# Designing a minibinder against a Sphingosinithalassobacter DUF1795 domain-containing protein

Target: MRGVATLAACAALALGGAAHATQDAWLPATAADGAFTVDTPCSSEEIAQFSQFPDLTPGFRLVPESRVVCKKGGFLMVAGIFAPEGYPEDGPALFDLFEDMLQKVPGATTIRSLVVDGRRTIVNREERDGSVAQTQVIEFGHSRAIMIIGGYGEDDGLAVADQHALVDRFFGSVRVHEQ

Starting binder: MKDLEKLMTEDQKKQLKDIAKEAKKANAFEMFVLKLKLFALVLKVFIDYKKKGDKKKMKEVIKSGKKAWNELFGR

In silico complex, binder last:
């Protein structure tokens, strides 16, 4: 019994070790404003190098102090706070507009609405042309949201199943901190 | 798309057309970036009308924005 269990454990570790050998060590990256942490295969120096991220539209950007940007091979990771200037406090919550716009998308079976640690969350994963990506939007007050994108933006030969595993690892690492 | 365009500046129309063009060949990651760009663009138009106090146009922006979203990404 003990010898058989030990051999099975060694085989499982060897297989797990091979999976880790396809990727760099992953380290926690906390947004400079402290709002959230994600794990990435980038060092803090690499993340600082990638901190440049253009506006989604003029004047609407991820808050610079909140941004975590990492690229390893074809795998791209972007996280930050979306806080549009001039958002109306007397109107609907920003998250309600995200939900409303995502509603009634025909055939959109990959969109999941859930609550994580008391925060409404929308998760959307897509596989397209051999590329896997996911986005996650997390409620973060009335006029803000945490936006996270992770997935393959460039083909580096990694199989789709392994892409799914990297996406799972990145999004499974997300931790939102109390303000 | 054309209902939303009627509510936009010429620069905003160009941004919308660029998103539509890029969406034709986007991979999964690029598609999500384009989705966020469209959401941000619609939101910008919405806020512009809020500043003008035009509640009717604000509602039209959301309705037209959802229609454009479904046309571009609802396949």
């Amino acid at each position: 019994m003990r010898g058989v269990a030990t051999l099975a454990a060694c085989a499982a570790l060897a297989l797990g070790g091979a999976a880790h050998a396809t990727q760099d060590a992953w380290l926690p990256a906390t947004a400079a404003d402290g709002a959230f942490t994600v794990d990435t295969p980038c060092s803090s120096e690499e993340i600082a190098q990638f901190s440049q991220f253009p506006d989604l539209t003029p004047g609407f950007r991820l808050v610079p102090e909140s941004r975590v940007v990492c690229k390893k091979g074809g795998f791209l990771m972007v996280a930050g706070i979306f806080a549009p200037e001039g958002y109306p406090e007397d109107g609907p919550a920003l998250f309600d507009l995200f939900e409303d716009m995502l509603q009634k998308v025909p055939g959109a079976t990959t969109i999941r609405s859930l609550v994580v640690d008391g925060r409404r969350t929308i998760v959307n994963r897509e596989e397209r042309d051999g590329s896997v990506a996911q986005t996650q939007v997390i409620e973060f007050g009335h006029s803000r949201a945490i936006m996270i994108i992770g997935g393959y933006g460039e083909d580096d030969g990694l199989a789709v199943a392994d892409q799914h595993a990297l996406v799972d690892r990145f999004f499974g690492s997300v931790r939102v901190h109390e303000q | 798309m054309k209902d939303l365009e009627k509510l936009m500046t010429e620069d905003q129309k160009k941004q919308l057309k660029d998103i539509a063009k890029e969406a034709k060949k986007a991979n999964a990651f690029e598609m999500f970036v384009l989705k966020l760009k469209l959401f941000a663009l619609v939101l910008k138009v919405f806020i512009d009308y809020k500043k003008k106090g035009d509640k009717k146009k604000m509602k039209e922006v959301i309705k037209s924005g959802k229609k454009a979203w479904n046309e571009l990404f609802g396949r």

All structures and binding outcomes here are computed predictions, not measurements.

## Design 1

Changing the binder's glutamate 30 to aspartate, phenylalanine 39 to glutamine, leucine 41 to arginine and phenylalanine 73 to leucine is predicted to hurt binding badly. The variant finds no reliable docking position. Only Phe39 was well engaged, against target Phe82, Leu94, Leu97, Phe98 and Met101. A polar amide may suit that greasy patch poorly, but no edit is isolated. The starting design stays.

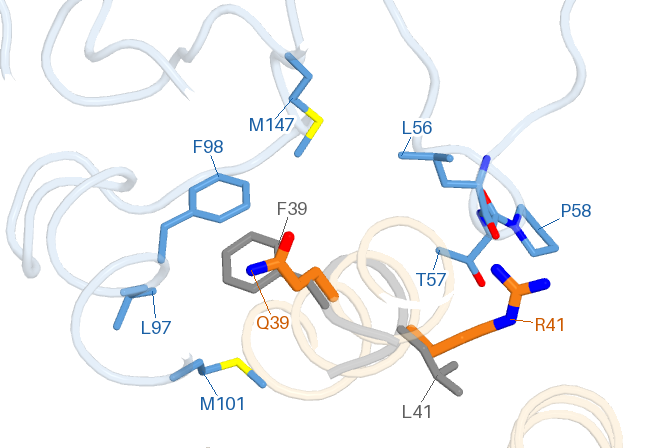
Gln39 and Arg41 overlaid on the earlier pose near target Leu56, Phe98 and Met101, with old side chains gray, new ones orange and target residues blue. In every panel, a dashed line is a polar contact in that particular model; the text goes by what most predictions agree on, which may be fewer bonds.

## Design 2

For binding, glutamate 5 to lysine with phenylalanine 46 to tryptophan is predicted to be beneficial. Position 5 makes no lasting contact either way. Phe46 only grazed target Pro88, whereas Trp46 lies against Tyr87, Pro88, Pro92 and Leu97. Broad aromatic rings pack well on prolines, making this the likelier contributor. This becomes the current lead.

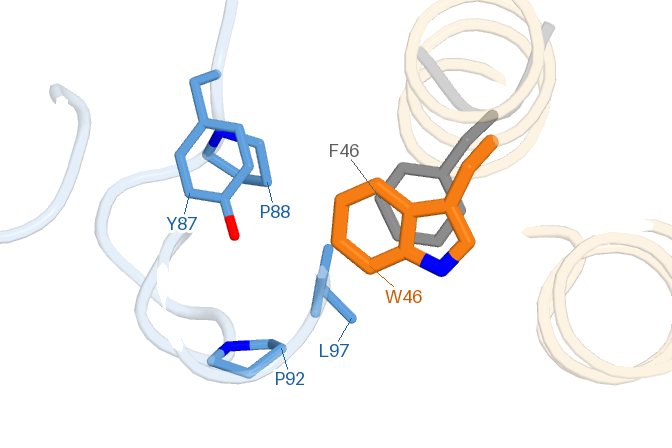
Phenylalanine 46 to tryptophan, beside target Tyr87, Pro88, Pro92 and Leu97.

## Design 3

With alanine 28 to leucine, phenylalanine 32 to glutamine and leucine 36 to alanine, the modelled grip tightens. Leu28 settles onto target Glu126 through Arg128, Ser131 and Val132. Gln32 trades the ring's broad packing for a hydrogen bond to target Thr135, plausibly suiting these partly polar strands. Ala36 gives up most of leucine's contact with target Phe98, Met147 and Ile149. All three edits carry forward.

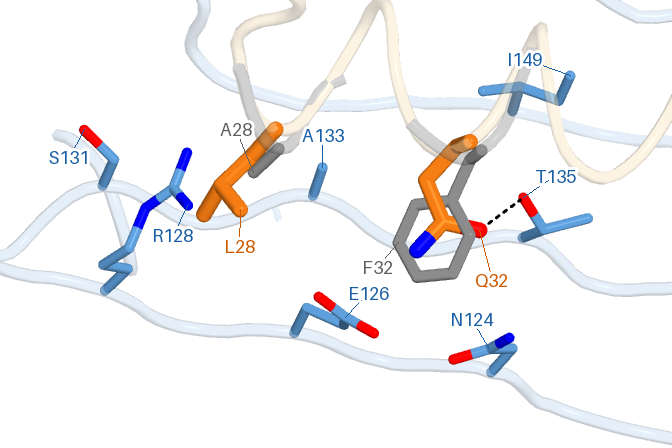
Phenylalanine 32 to glutamine and alanine 28 to leucine, near target Glu126, Arg128 and Thr135.

## Design 4

Lysine 37 to alanine, leucine 43 to isoleucine, lysine 50 to tryptophan and serine in place of lysine 66 give a better predicted binder. Ala37 meets target Phe60, and Ile43 exchanges target Phe82 for Leu97. Trp50 packs against target Pro88 and Asp90, while Ser66 hydrogen-bonds to the target's Met101 backbone. The lysines' salt bridges to Asp90 and Asp100 disappear, so they seem dispensable. This is now the current lead.

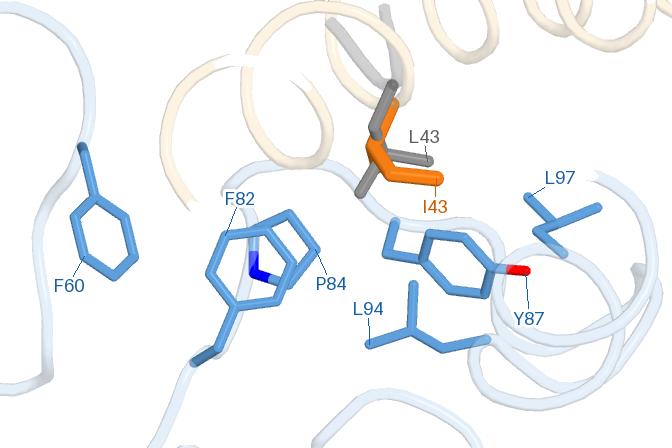
Leucine 43 to isoleucine, among target Phe82, Tyr87, Leu94 and Leu97.

## Design 5

Leucine 28 to alanine, phenylalanine 39 to serine and asparagine 70 to leucine together look neutral for predicted binding. Ala28 retains only target Ser131 and Val132, Ser39 only Phe98, and Leu70 shifts from Pro106 to Val105. New contacts from binder Met31 and the Phe29 backbone may compensate. Evidently Phe39 is not indispensable here. The current lead stays.

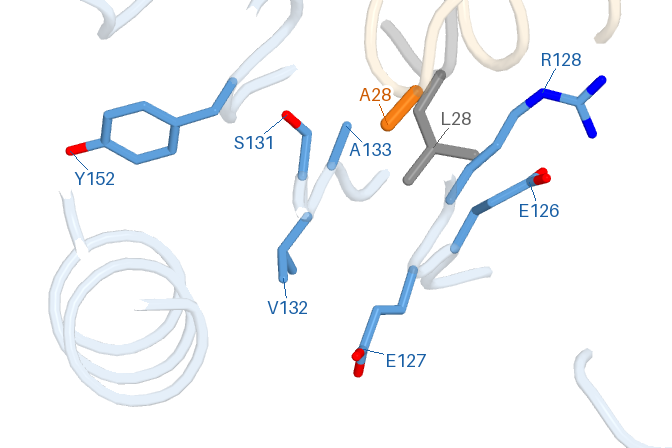
Leucine 28 to alanine, near target Glu126, Ser131 and Val132.

## Design 6

Leucine 28 to tyrosine, phenylalanine 29 to tyrosine, alanine 36 to glutamate and alanine 37 to glutamate are strongly detrimental to predicted binding. Both tyrosines still pack, but binder Gln32 loses a hydrogen bond to target Asn124. Glu36 puts a charge against target Phe60, Met147 and Ile149, a plausible culprit because shedding a carboxylate's water is costly. Glu37 leaves Phe60 for Thr57. None is kept.

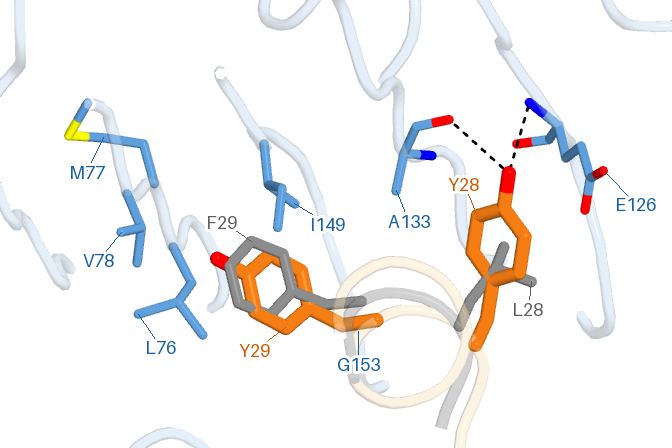
Tyrosines replacing Leu28 and Phe29, near target Leu76, Ala133 and Ile149.

## Design 7

With asparagine 27 to histidine, alanine 40 to methionine and glycine 65 to methionine, the computed grip is about the same. His27 keeps target Gly153. Met40 reaches beyond target Phe82 to Phe60 and Met147, and Met65 covers Met101 and Val105. Lost contacts at binder Gln32 and Val33 may offset this extra packing. The current lead holds.

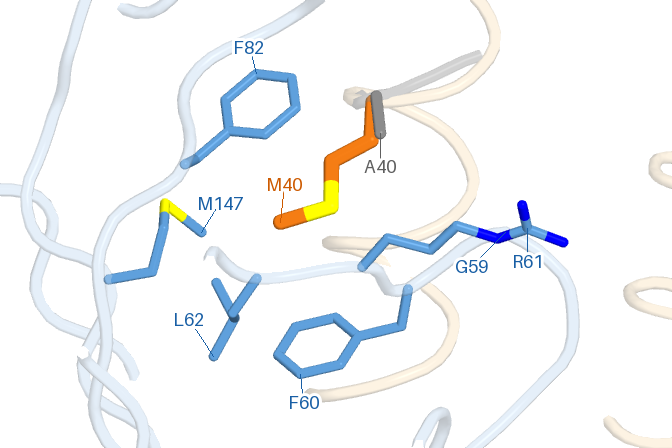
Alanine 40 to methionine, beside target Phe60, Phe82 and Met147.

## Design 8

Phenylalanine 29 to tryptophan with tryptophan 50 to phenylalanine should bind about as well as the current lead. Trp29 adds target Leu56, Val78 and Gly151, and hydrogen-bonds to the Leu76 backbone. Phe50 keeps target Pro88 and Asp90 and adds Gly91. The contacts don't explain the lack of gain, and neither edit is kept.

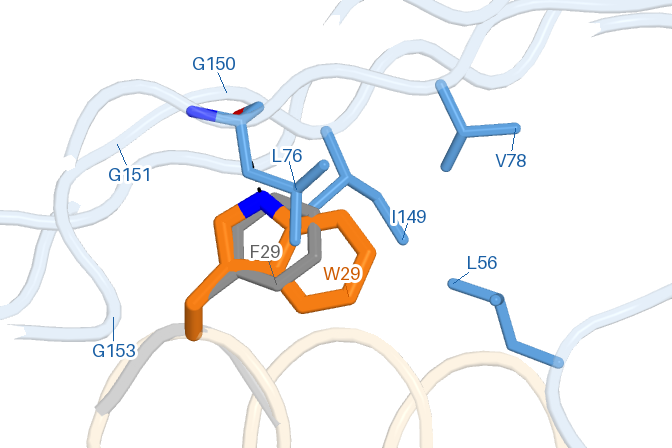
Phenylalanine 29 to tryptophan, near target Leu56, Leu76, Val78 and Ile149.

## Design 9

Leucine 28 to tyrosine with serine 66 to leucine seems to hurt predicted binding. Tyr28 abandons target Glu126 through Arg128 and hydrogen-bonds to the Gly74 and Gly153 backbones. Leu66 still touches target Met101 and Lys104 but loses serine's hydrogen bond. As in design 6, Tyr28 accompanies lost Gln32 contacts, suggesting the ring disturbs its neighbours. Both edits are dropped.

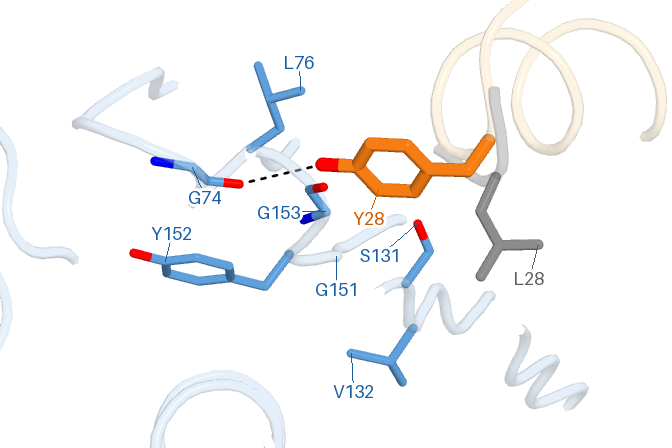
Leucine 28 to tyrosine, near target Gly74, Ser131 and Gly153.

## Design 10

Glutamine 32 to methionine with isoleucine 43 to tyrosine is expected to be detrimental to binding. Met32 packs on target Asn124 and Thr135 without glutamine's hydrogen bonds, and binder Lys35 loses its own bond to Asn124. Tyr43 gains bonds to the target's Leu94 and Phe98 backbones, apparently not enough to compensate. The current lead stays.

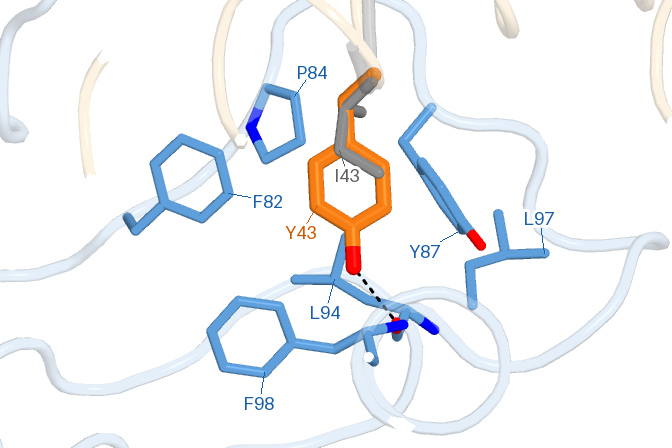
Isoleucine 43 to tyrosine, among target Phe82, Tyr87, Leu94 and Phe98.

## Design 11

Glutamine 15 to arginine with isoleucine 62 to leucine leaves the predicted grip essentially unchanged. Position 15 only brushes target Gly59 either way. Leu62 keeps target Leu97 and Asp100 while releasing Met101, suggesting that either aliphatic shape serves. Neither edit carries forward.

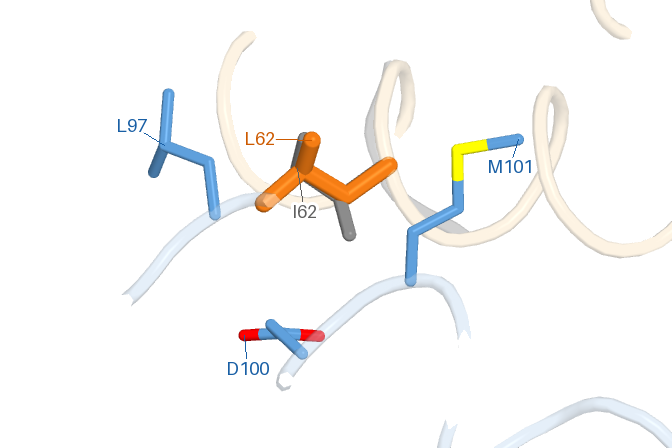
Isoleucine 62 to leucine, beside target Leu97, Asp100 and Met101.

## Design 12

Glutamine 32 to tyrosine, lysine 44 to tyrosine and tryptophan 46 to aspartate make a worse predicted binder. Tyr32 hydrogen-bonds to target Asn124 and Glu126 but no longer to Thr135, and Tyr44 finds new packing on Phe82 and Pro84. Asp46, however, gives up target Tyr87, Pro88 and Pro92 and hardly reaches Leu97. That loss probably matters, though it is not isolated. The current lead stands.

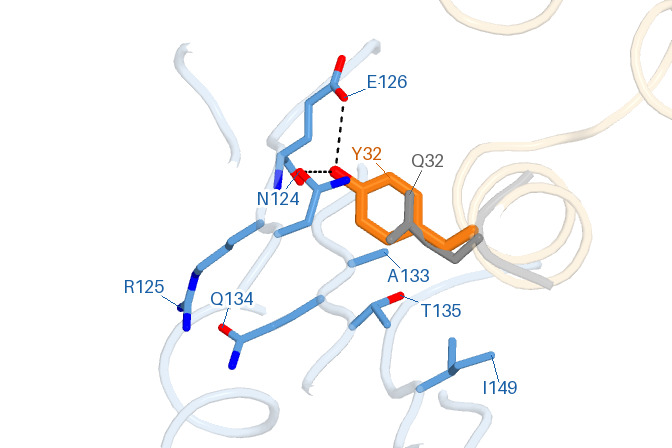
Glutamine 32 to tyrosine, near target Asn124, Glu126 and Thr135.

## Design 13

Alanine 37 to asparagine, tryptophan 46 to glutamine and isoleucine 47 to leucine appear to weaken modelled binding. Asn37 keeps target Phe60 and adds Thr57. Gln46 vacates the proline-rich loop, and Leu47 only partly fills in, touching target Tyr87, Pro88 and Leu97. Together with design 12, this suggests the loop wants a large ring. The edits are discarded.

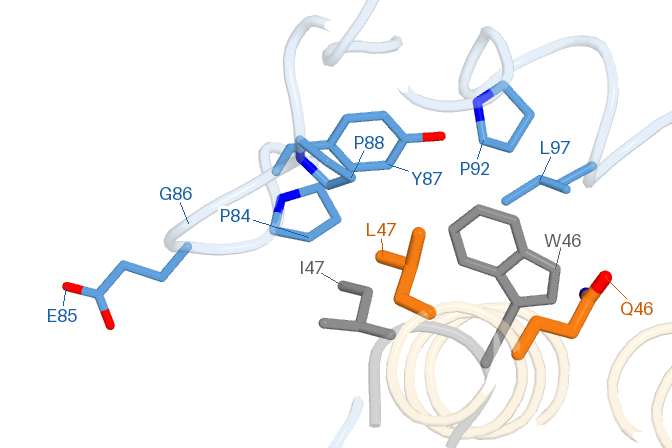
Isoleucine 47 to leucine and tryptophan 46 to glutamine, beside target Tyr87, Pro88 and Leu97.

## Design 14

Leucine 28 to lysine, valine 33 to tyrosine, lysine 35 to methionine and glycine 65 to tyrosine are detrimental to predicted binding. Lys28 hydrogen-bonds to target Arg128's backbone and Ser131, Tyr33 bonds to Asp55, and Tyr65 packs on Met101 and Val105. But Met35 forfeits the salt bridge to target Glu126 and the hydrogen bond to Asn124, which may outweigh those gains. The current lead remains.

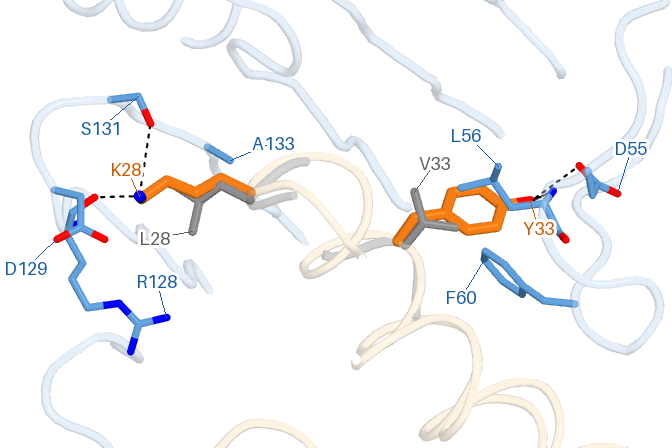
Leucine 28 to lysine and valine 33 to tyrosine, near target Asp55, Leu56, Arg128 and Ser131.

## Design 15

With leucine 28 to methionine and valine 33 to leucine, the expected grip is neither tighter nor looser. Met28 still covers target Glu126 through Arg128 and Ala133, while Leu33 keeps Leu56 and Ile149 and swaps Phe60 for Thr57. Similar hydrophobic side chains seem interchangeable here. The current lead is retained.

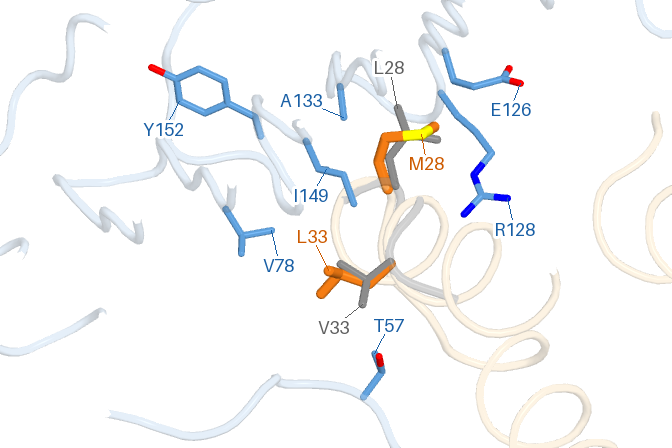
Leucine 28 to methionine and valine 33 to leucine, near target Thr57, Glu126 and Ile149.

## Design 16

Phenylalanine 29 to isoleucine with isoleucine 47 to valine is predicted to bind about as well as the current lead. Ile29 keeps target Leu76, shifts from Ile149 toward Gly151 through Gly153, and makes a backbone hydrogen bond with Tyr152. Val47 keeps target Tyr87 but loses Gly86. Position 29 apparently needs no ring. Neither edit is kept.

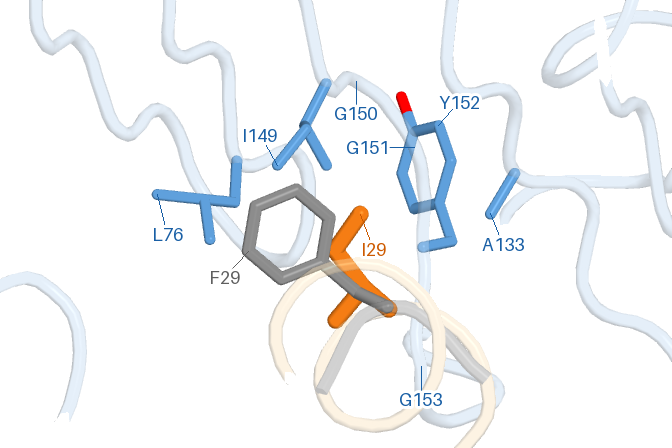
Phenylalanine 29 to isoleucine, near target Leu76, Ile149 and Tyr152.

## What the target wants

Design 4 is the overall best, predicted to bind far better than the start, with a confidently modelled interface.

Final binder: MKDLKKLMTEDQKKQLKDIAKEAKKANLFEMQVLKAALFALVIKVWIDYWKKGDKKKMKEVIKSGSKAWNELFGR

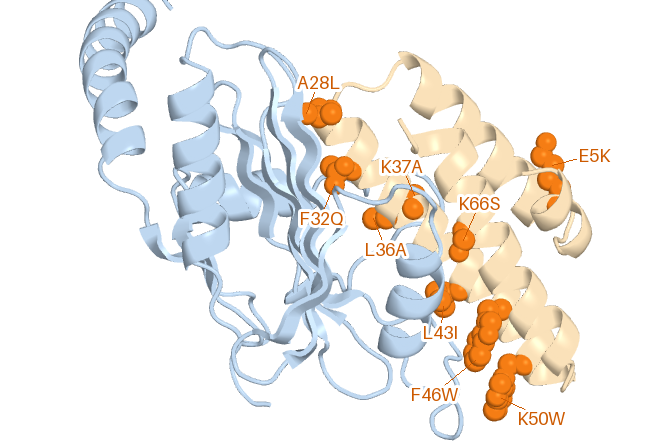
The final complex, with the target pale blue, the binder pale orange and side chains that differ from the start as orange spheres.

Because edits came in groups, individual preferences remain inferences. The predictions favor a mostly hydrophobic face on the binder's third helix: leucine or methionine at 28, a sizeable nonpolar residue at 29, alanines at 36 and 37 against target Phe60, and Phe39 and Ile43 against the target helix around Leu97. Tryptophan at 46 is the best-supported choice, covering the target's Tyr87 to Pro92 loop, with another aromatic at 50. On the fourth helix, Ile62, Ser66 and Trp69 surround target Met101.

Polar contacts are favored where binder Gln32 and Lys35 meet target Asn124, Glu126 and Thr135. The predictions argue against disrupting that network, against tyrosine at 28, against smaller polar residues at 46 and against charge at 36. Extra contacts alone do not reliably improve predicted binding.